Q: The target is a cytidylate kinase-like family protein from Eubacteriales.

Target sequence: MFKSGGTYMDKQILIALGRTCGSGGHVIAERIAEHFGISLYDKNILKHIADENNSDYEELVKYDEKKRNIFLSRKYNEHNASMEDVLAQMQADFIKEKAASGESFVVVGRCADVALHGNENLITIFVNAEDDARIKRIMTADKLSEKEAKVFIEKKDKQRRNYHDSHGVEGWGDATTYDICISSSYFGIEETADFLCAYIEKRMAKLK

Starting minibinder: NLEEFKEGLEELKEIAKEAKEDKDEENIEEARSTYTPVYKIFRESKNSPEEKKIFKQIQGIVILIAELFEDVFDRVKNQ

Computed backbone of the complex, before any changes:
Amino acid sequence: MFKSGGTYMDKQILIALGRTCGSGGHVIAERIAEHFGISLYDKNILKHIADENNSDYEELVKYDEKKRNIFLSRKYNEHNASMEDVLAQMQADFIKEKAASGESFVVVGRCADVALHGNENLITIFVNAEDDARIKRIMTADKLSEKEAKVFIEKKDKQRRNYHDSHGVEGWGDATTYDICISSSYFGIEETADFLCAYIEKRMAKLK
Amino acid sequence: NLEEFKEGLEELKEIAKEAKEDKDEENIEEARSTYTPVYKIFRESKNSPEEKKIFKQIQGIVILIAELFEDVFDRVKNQ
């Protein structure tokens, strides 16, 4: 039982964390999950779904013939939206099932705020940062020029907004749609995570 | 019913196997056009614990097929 989380751990901790590109939101989510000793769900959700109790998947993964790969260059665009909808639905269903099972966790992105909407234990967080901080972080992390980093950030944020608004409701990054919105620029990533952990602990104490 | 779920799983496994082994344009298009409506039907109709277990296996095969469409798969994965 964790010191901070264990004192309040008769209650489920459900964190849906959205973020802008370059804000350090994913690192903050990792720190929160570590602090409370709870699961972190991010890009690994589809792998969890595929691997969970599925020997058929493991058997079929071995069937791959490289010499025929040229046909994958053909466009199948008319079905791409339907495929994206199925995968998004799978992730939403996974998140709902884990929450219903009583598991505590942090989910990064994936419309988790929408998927868990109405759950009394849900805490929704959005992490941003100032433009110059985000640009510098992406320049270092992805080894990009300033101009390239700006384009990269704009593209990523647009993709995340479009995904959230297409598979959920409008409001990605809007202060009115999250319980707390915070900038990581003023304290840095580590202290922002500490602050959010304290916020979560206070929320858990009041749910009693 | 349970038999329909078992048959659906086996059909999807065969489609996935053919698409991954051959990667022929016709096999890949068949995989794309088939799994979406099959998934939606079984998602909506699953009821018993046995059906739900098979549906999770169906989910895995659908993800394996979707991996053939890297652009769409990566777009969803990285959100």

A: Every structure here, and every gain, loss or tie, is a computational estimate rather than a measurement.

Q: The first step gives the binder tyrosine in place of Gln59, which touches target Ile49 and Met90, and leucine in place of Gln79, which touches target Tyr163 and makes a backbone hydrogen bond to Arg19. How does binding change?

A: Predicted binding erodes sharply. No reliable binding arrangement emerges, so the cause is unclear. The starting design remains the template, the best design so far.

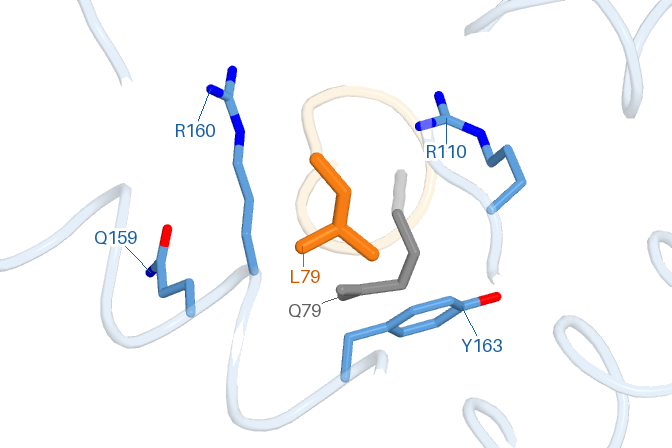
Leucine in place of Gln79 near target Arg110, Gln159, Arg160 and Tyr163, with the old side chain gray, the new orange and target residues blue. Dashes in these pictures mark polar contacts in a single prediction; only those that persist from model to model count as bonds in the text.

Q: Next come glutamate in place of loop residue Asp22, salt-bridged to target Arg68; isoleucine in place of Pro37, without a steady partner; and leucine in place of Lys77, touching target Lys43 and Arg110. Would binding differ from the template's?

A: Yes, it is predicted to strengthen, and this becomes the template. The binder shifts, Glu22 loses the bridge, Leu77 keeps both contacts, and Ile37 meets target Leu72. Replacing proline may steady the second helix while adding hydrophobic contact.

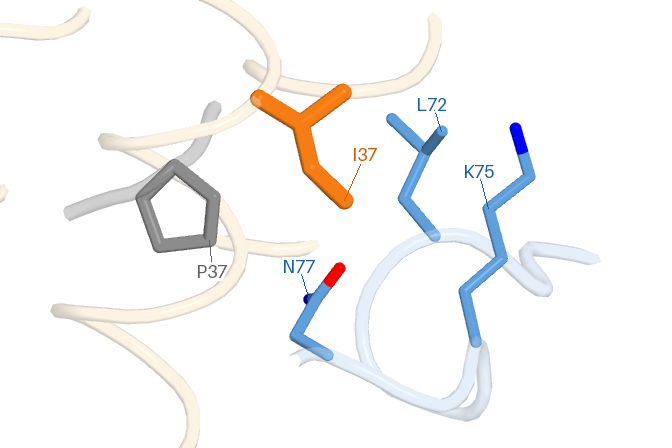
Isoleucine in place of Pro37 near target Leu72, Lys75 and Asn77, with the old binder overlaid on the new pose.

Q: Take aspartate in place of Glu3, which has no steady partner, and tryptophan in place of Tyr35, which rests on target Val86 and Met90. Can this variant out-bind the template?

A: No, it falls short in the prediction. Asp3 stays unengaged, while Trp35 trades Met90 for Met83 as the binder moves. The larger ring may fit this patch less well.

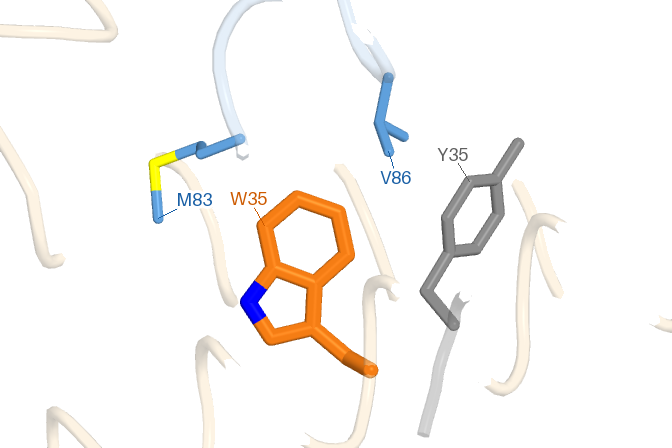
Tryptophan in place of Tyr35 beside target Met83 and Val86, with the old binder overlaid on the new pose.

Q: Now comes glutamine in place of Glu14, grazing target Lys67; alanine in place of Arg32, contacting target His79, Ala81, Ser82 and Met83; and valine in place of the unengaged Ile54. Would you expect a destabilised complex?

A: No, it is likely stabilised, and all three mutations join the template. Gln14 reaches target Tyr63 and Arg68, and Ala32 keeps all but His79. A small side chain may let the second helix sit snugly there, though no mutation is isolated.

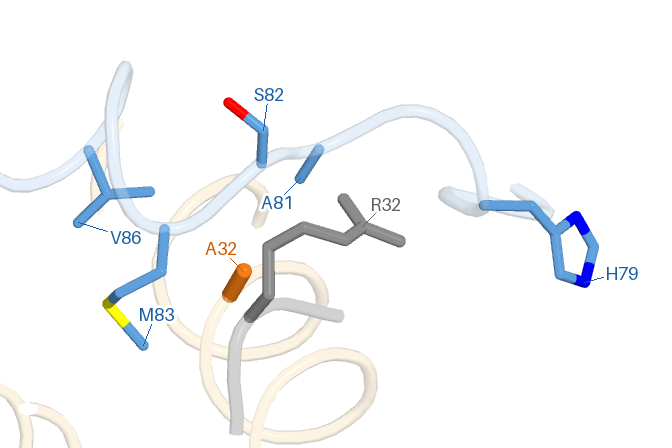
Alanine in place of Arg32 near target His79, Ala81, Ser82, Met83 and Val86.

Q: Consider tyrosine in place of Glu11, against target Arg68 and Phe71; tyrosine in place of Ile15, brushing Arg68; and tryptophan in place of Leu77, touching target Lys43 and Arg110. What happens to binding?

A: It is predicted to drop steeply. Tyr11 swaps Phe71 for Asn69, Tyr15 finds no steady partner, and Trp77 keeps its contacts. Three bulky rings may be hard to accommodate, but the contacts hardly explain so large a loss.

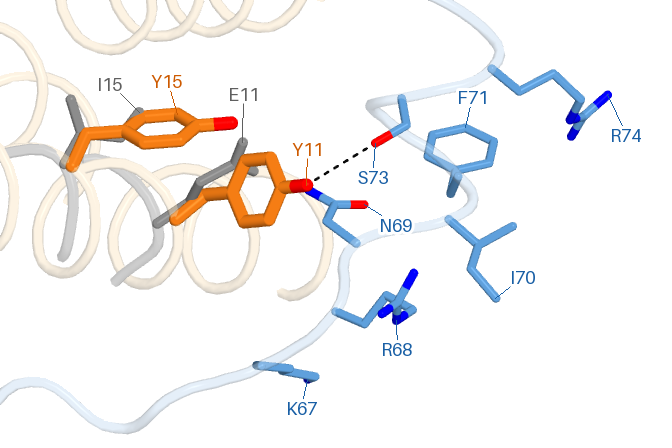
Tyrosines in place of Glu11 and Ile15 near target Arg68, Asn69 and Phe71.

Q: The next step has glutamine in place of Glu30, salt-bridged to target Arg68; valine in place of the unengaged Thr34; and valine in place of Lys56, which contacts target Asn53 and bridges to Glu97. Would it bind any differently?

A: Essentially no differently, by prediction, so the template stays. Gln30 hydrogen-bonds to Arg68, Val34 grazes target Leu72, and Val56 still touches Asn53. Both salt bridges appear dispensable here.

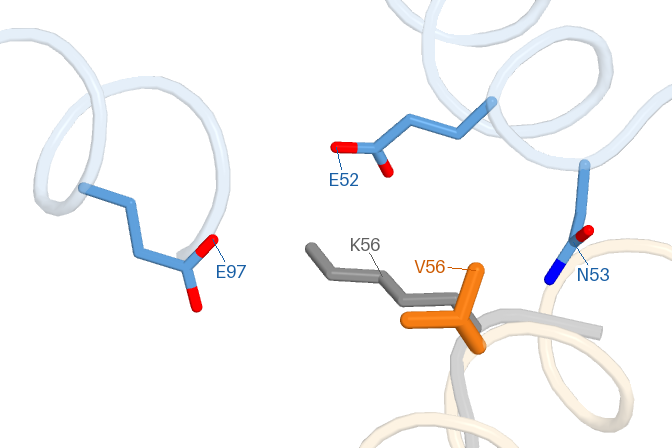
Valine in place of Lys56 near target Glu52, Asn53 and Glu97.

Q: Take lysine in place of Glu10, brushing target Tyr63; methionine in place of Gln57, brushing target Asn53 and Ser55; and leucine in place of Ile63, nestled among target Leu46, Ile49, Ala50 and Met90. Can this beat the template?

A: No, its predicted binding is far weaker. Lys10 and Met57 reach target Leu60, and Leu63 keeps all four partners, but the binder shifts and loses contacts elsewhere. The pocket may prefer isoleucine's shape, although either other mutation could be responsible.

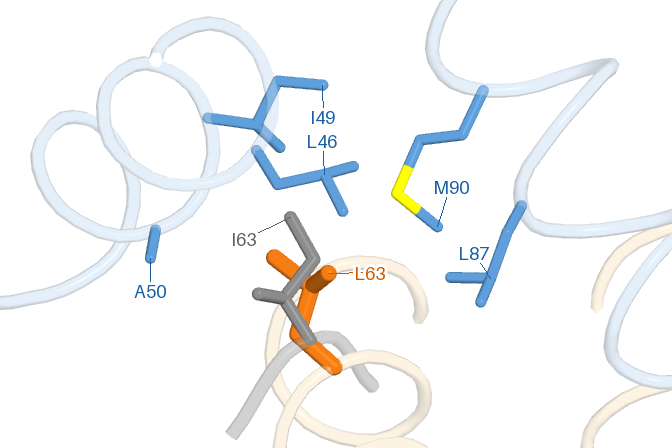
Leucine in place of Ile63 among target Leu46, Ile49, Ala50, Leu87 and Met90.

Q: What about phenylalanine in place of Glu11, on target Arg68 and Phe71; methionine in place of Tyr35, on target Val86 and Met90; and asparagine in place of Thr36, on target Glu78? Would they destabilise the complex?

A: Yes, they likely would. Phe11 keeps its partners, Asn36 moves to target Ala81 and Val86, and Met35 touches only Met83. Binder Ile28 and Ala32 lose Met83, suggesting that the second helix is less well seated.

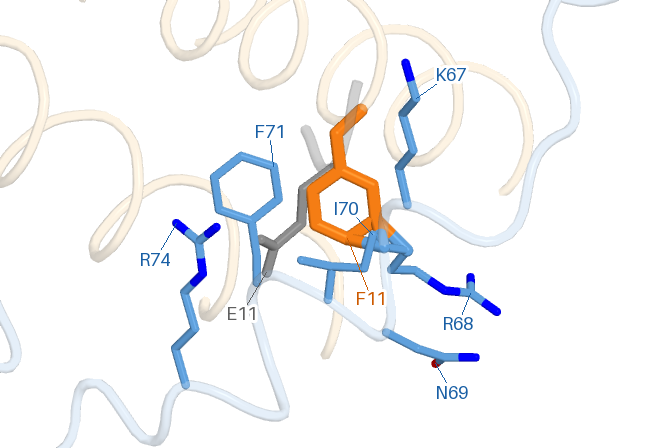
Phenylalanine in place of Glu11 near target Arg68 and Phe71.

Q: Then comes phenylalanine in place of Glu30, paired with target Arg68, and arginine in place of Leu64, lying against target Ser55 and Leu60. How does binding respond?

A: It erodes in the model. Phe30 has no steady partner, and Arg64 moves to target Tyr57 and Val61 as the binder repositions. A charge may be unwelcome on that largely hydrophobic patch.

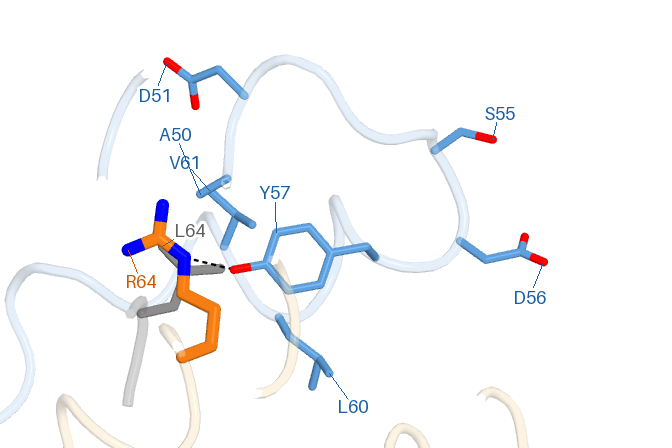
Arginine in place of Leu64 near target Ser55, Tyr57, Leu60 and Val61.

Q: Suppose we have arginine in place of Thr36, touching target Glu78, and alanine in place of Gly60, skimming target Ala50, Asn53 and Ser55. Would binding differ?

A: Yes, it is predicted to be stronger, and this is the new template. Arg36 forms a salt bridge with Glu78 and touches Ala81, while Ala60 settles against Ala50. Charge pairing and a helix-favoring methyl group could both contribute.

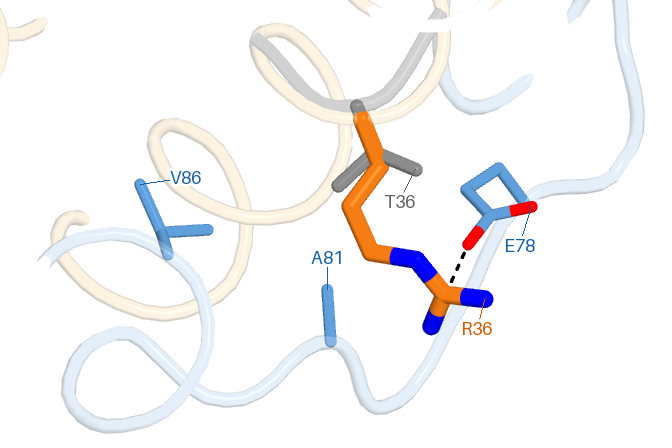
Arginine in place of Thr36 near target Glu78, Ala81 and Val86.

Q: Next is isoleucine in place of Glu11, contacting target Phe71 and Leu72; valine in place of Thr34, grazing Leu72; and lysine in place of Arg75, salt-bridged to target Glu84. Can it out-bind the template?

A: No, the prediction is a tie, so the template holds. Ile11 touches target Tyr63, Arg68 and Phe71, Val34 meets Phe71, and Lys75 touches Glu84 without bridging. New salt bridges in the shifted complex may offset the losses.

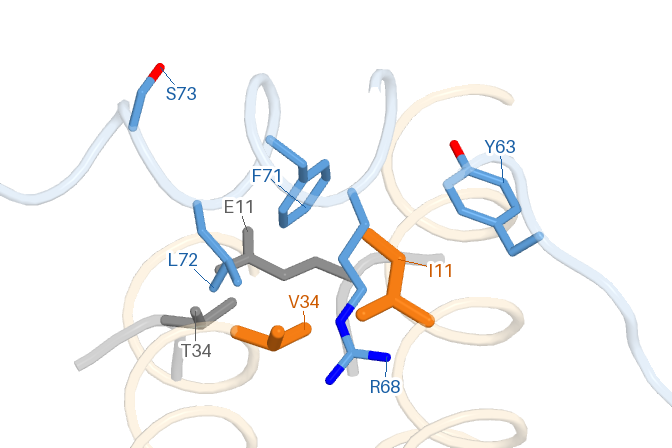
Isoleucine in place of Glu11 and valine in place of Thr34 near target Tyr63, Arg68, Phe71 and Leu72.

Q: Consider leucine in place of Lys17, salt-bridged to target Glu65; tyrosine in place of the unengaged Arg43; and leucine in place of Ala66, against target Met83 and Leu87. Would you expect destabilisation?

A: Yes, a large one is predicted. Leu17 exchanges its bridge for target Val61, Tyr43 hydrogen-bonds to target Asp93, and Leu66 keeps both partners. Binder Gln59 loses target Ile49, so Leu66 may be crowding the third helix outward.

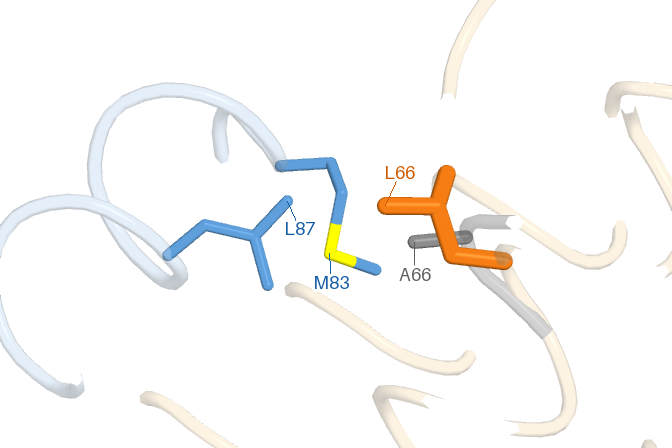
Leucine in place of Ala66 beside target Met83 and Leu87.

Q: Now take lysine in place of Ser33, touching target Glu78, and alanine in place of Leu77, touching target Lys43 and Arg110. What do they do to binding?

A: They are expected to weaken it. Lys33 touches Glu78 without forming a salt bridge. Ala77 keeps the backbone hydrogen bond to Arg110 but loses Lys43, probably because it is too short.

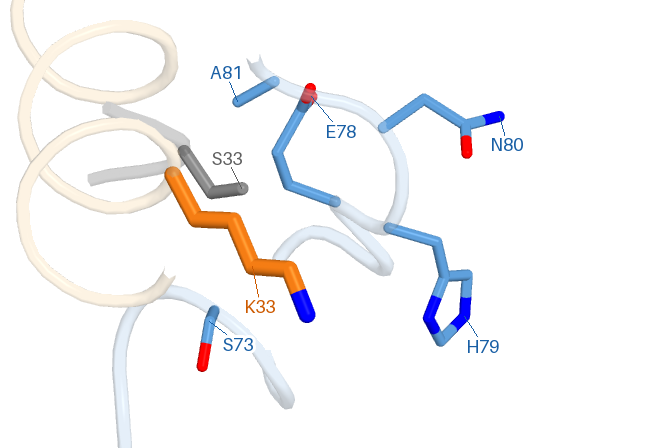
Lysine in place of Ser33 near target Glu78, His79 and Asn80.

Q: This step has glutamine in place of Glu4, hydrogen-bonded to target Tyr76; arginine in place of Lys13, on target Leu60 and Tyr63; and alanine in place of Lys53, brushing target Asn53. Would binding be any different?

A: No, predicted binding is about equal, and the template stays. Gln4 keeps the hydrogen bond, Arg13 adds target Val61 and a bond to Leu60's backbone, and Ala53 makes no steady contact. The main interactions survive, which may explain the tie.

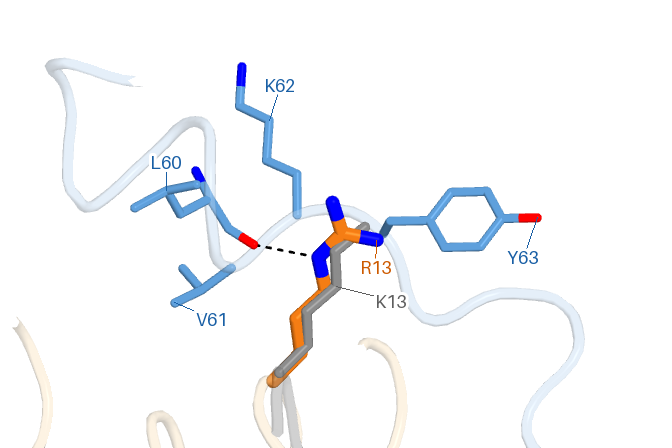
Arginine in place of Lys13 near target Leu60, Val61, Lys62 and Tyr63.

Q: Take glycine in place of Ala16, grazing target Val61; tryptophan in place of Tyr35, on target Val86 and Met90; and glutamate in place of Gln79, contacting target Arg19, Arg160 and Tyr163. Can this variant out-bind the template?

A: No, it is predicted to bind more weakly. Trp35 keeps its partners, Glu79 gains a salt bridge to target Arg110 but loses Arg160, and Gly16 loses touch. The contacts give no clear cause, though glycine may loosen the first helix.

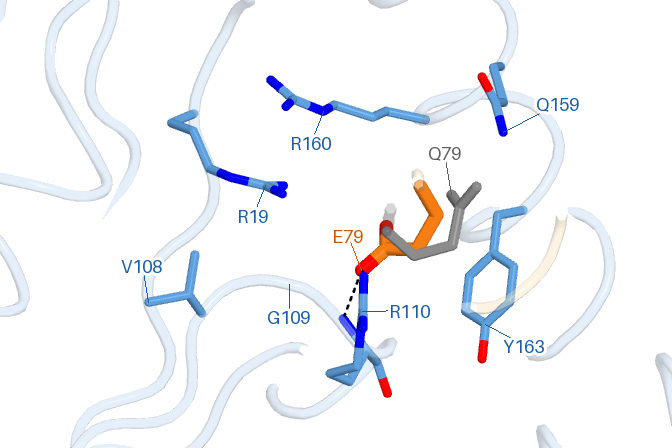
Glutamate in place of Gln79 near target Arg19, Gly109, Arg110, Arg160 and Tyr163.

Q: Which design is best overall?

A: The template that acquires Arg36 and Ala60, which also carries Gln14, Glu22, Ala32, Ile37, Val54 and Leu77. Its modelled interface is confident, and its predicted binding far exceeds the starting design's.

Final sequence: NLEEFKEGLEELKQIAKEAKEEKDEENIEEAASTYRIVYKIFRESKNSPEEKKVFKQIQAIVILIAELFEDVFDRVLNQ

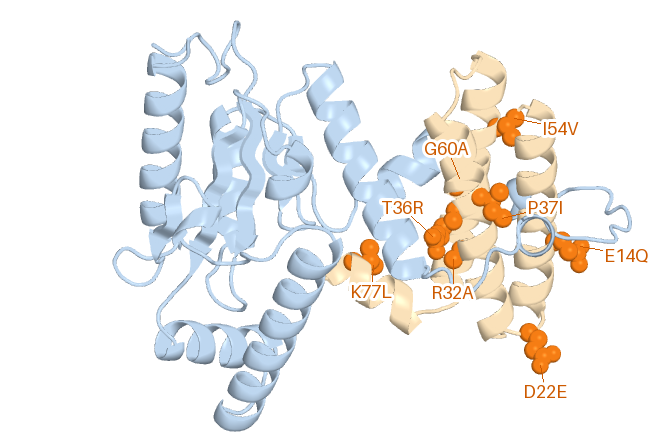
The final complex, with the target pale blue, the binder pale orange and side chains that differ from the start as orange spheres.

Q: What does this target want from a binder?

A: The predictions favor hydrophobic coverage of the target's helices: binder Ile63 at Leu46, Ile49, Ala50 and Met90, Leu64 at Tyr57 and Leu60, and Tyr35 at Val86 and Met90. They favor small residues at binder positions 32, 60 and 66, isoleucine at 37 against target Leu72, and arginine at 36 opposite target Glu78. At the binder's tail, Leu77 and Gln79 provide side-chain packing and backbone hydrogen bonds to target Arg110 and Arg19.

Designs fare worse with Tyr35 or Gln79 replaced, aromatic rings at 11, leucine at 63 or 66, arginine at 64, or alanine or tryptophan at 77. Since mutations always come in groups, these single-position preferences are inferences. Overall, the predictions favor a close fit over added bulk.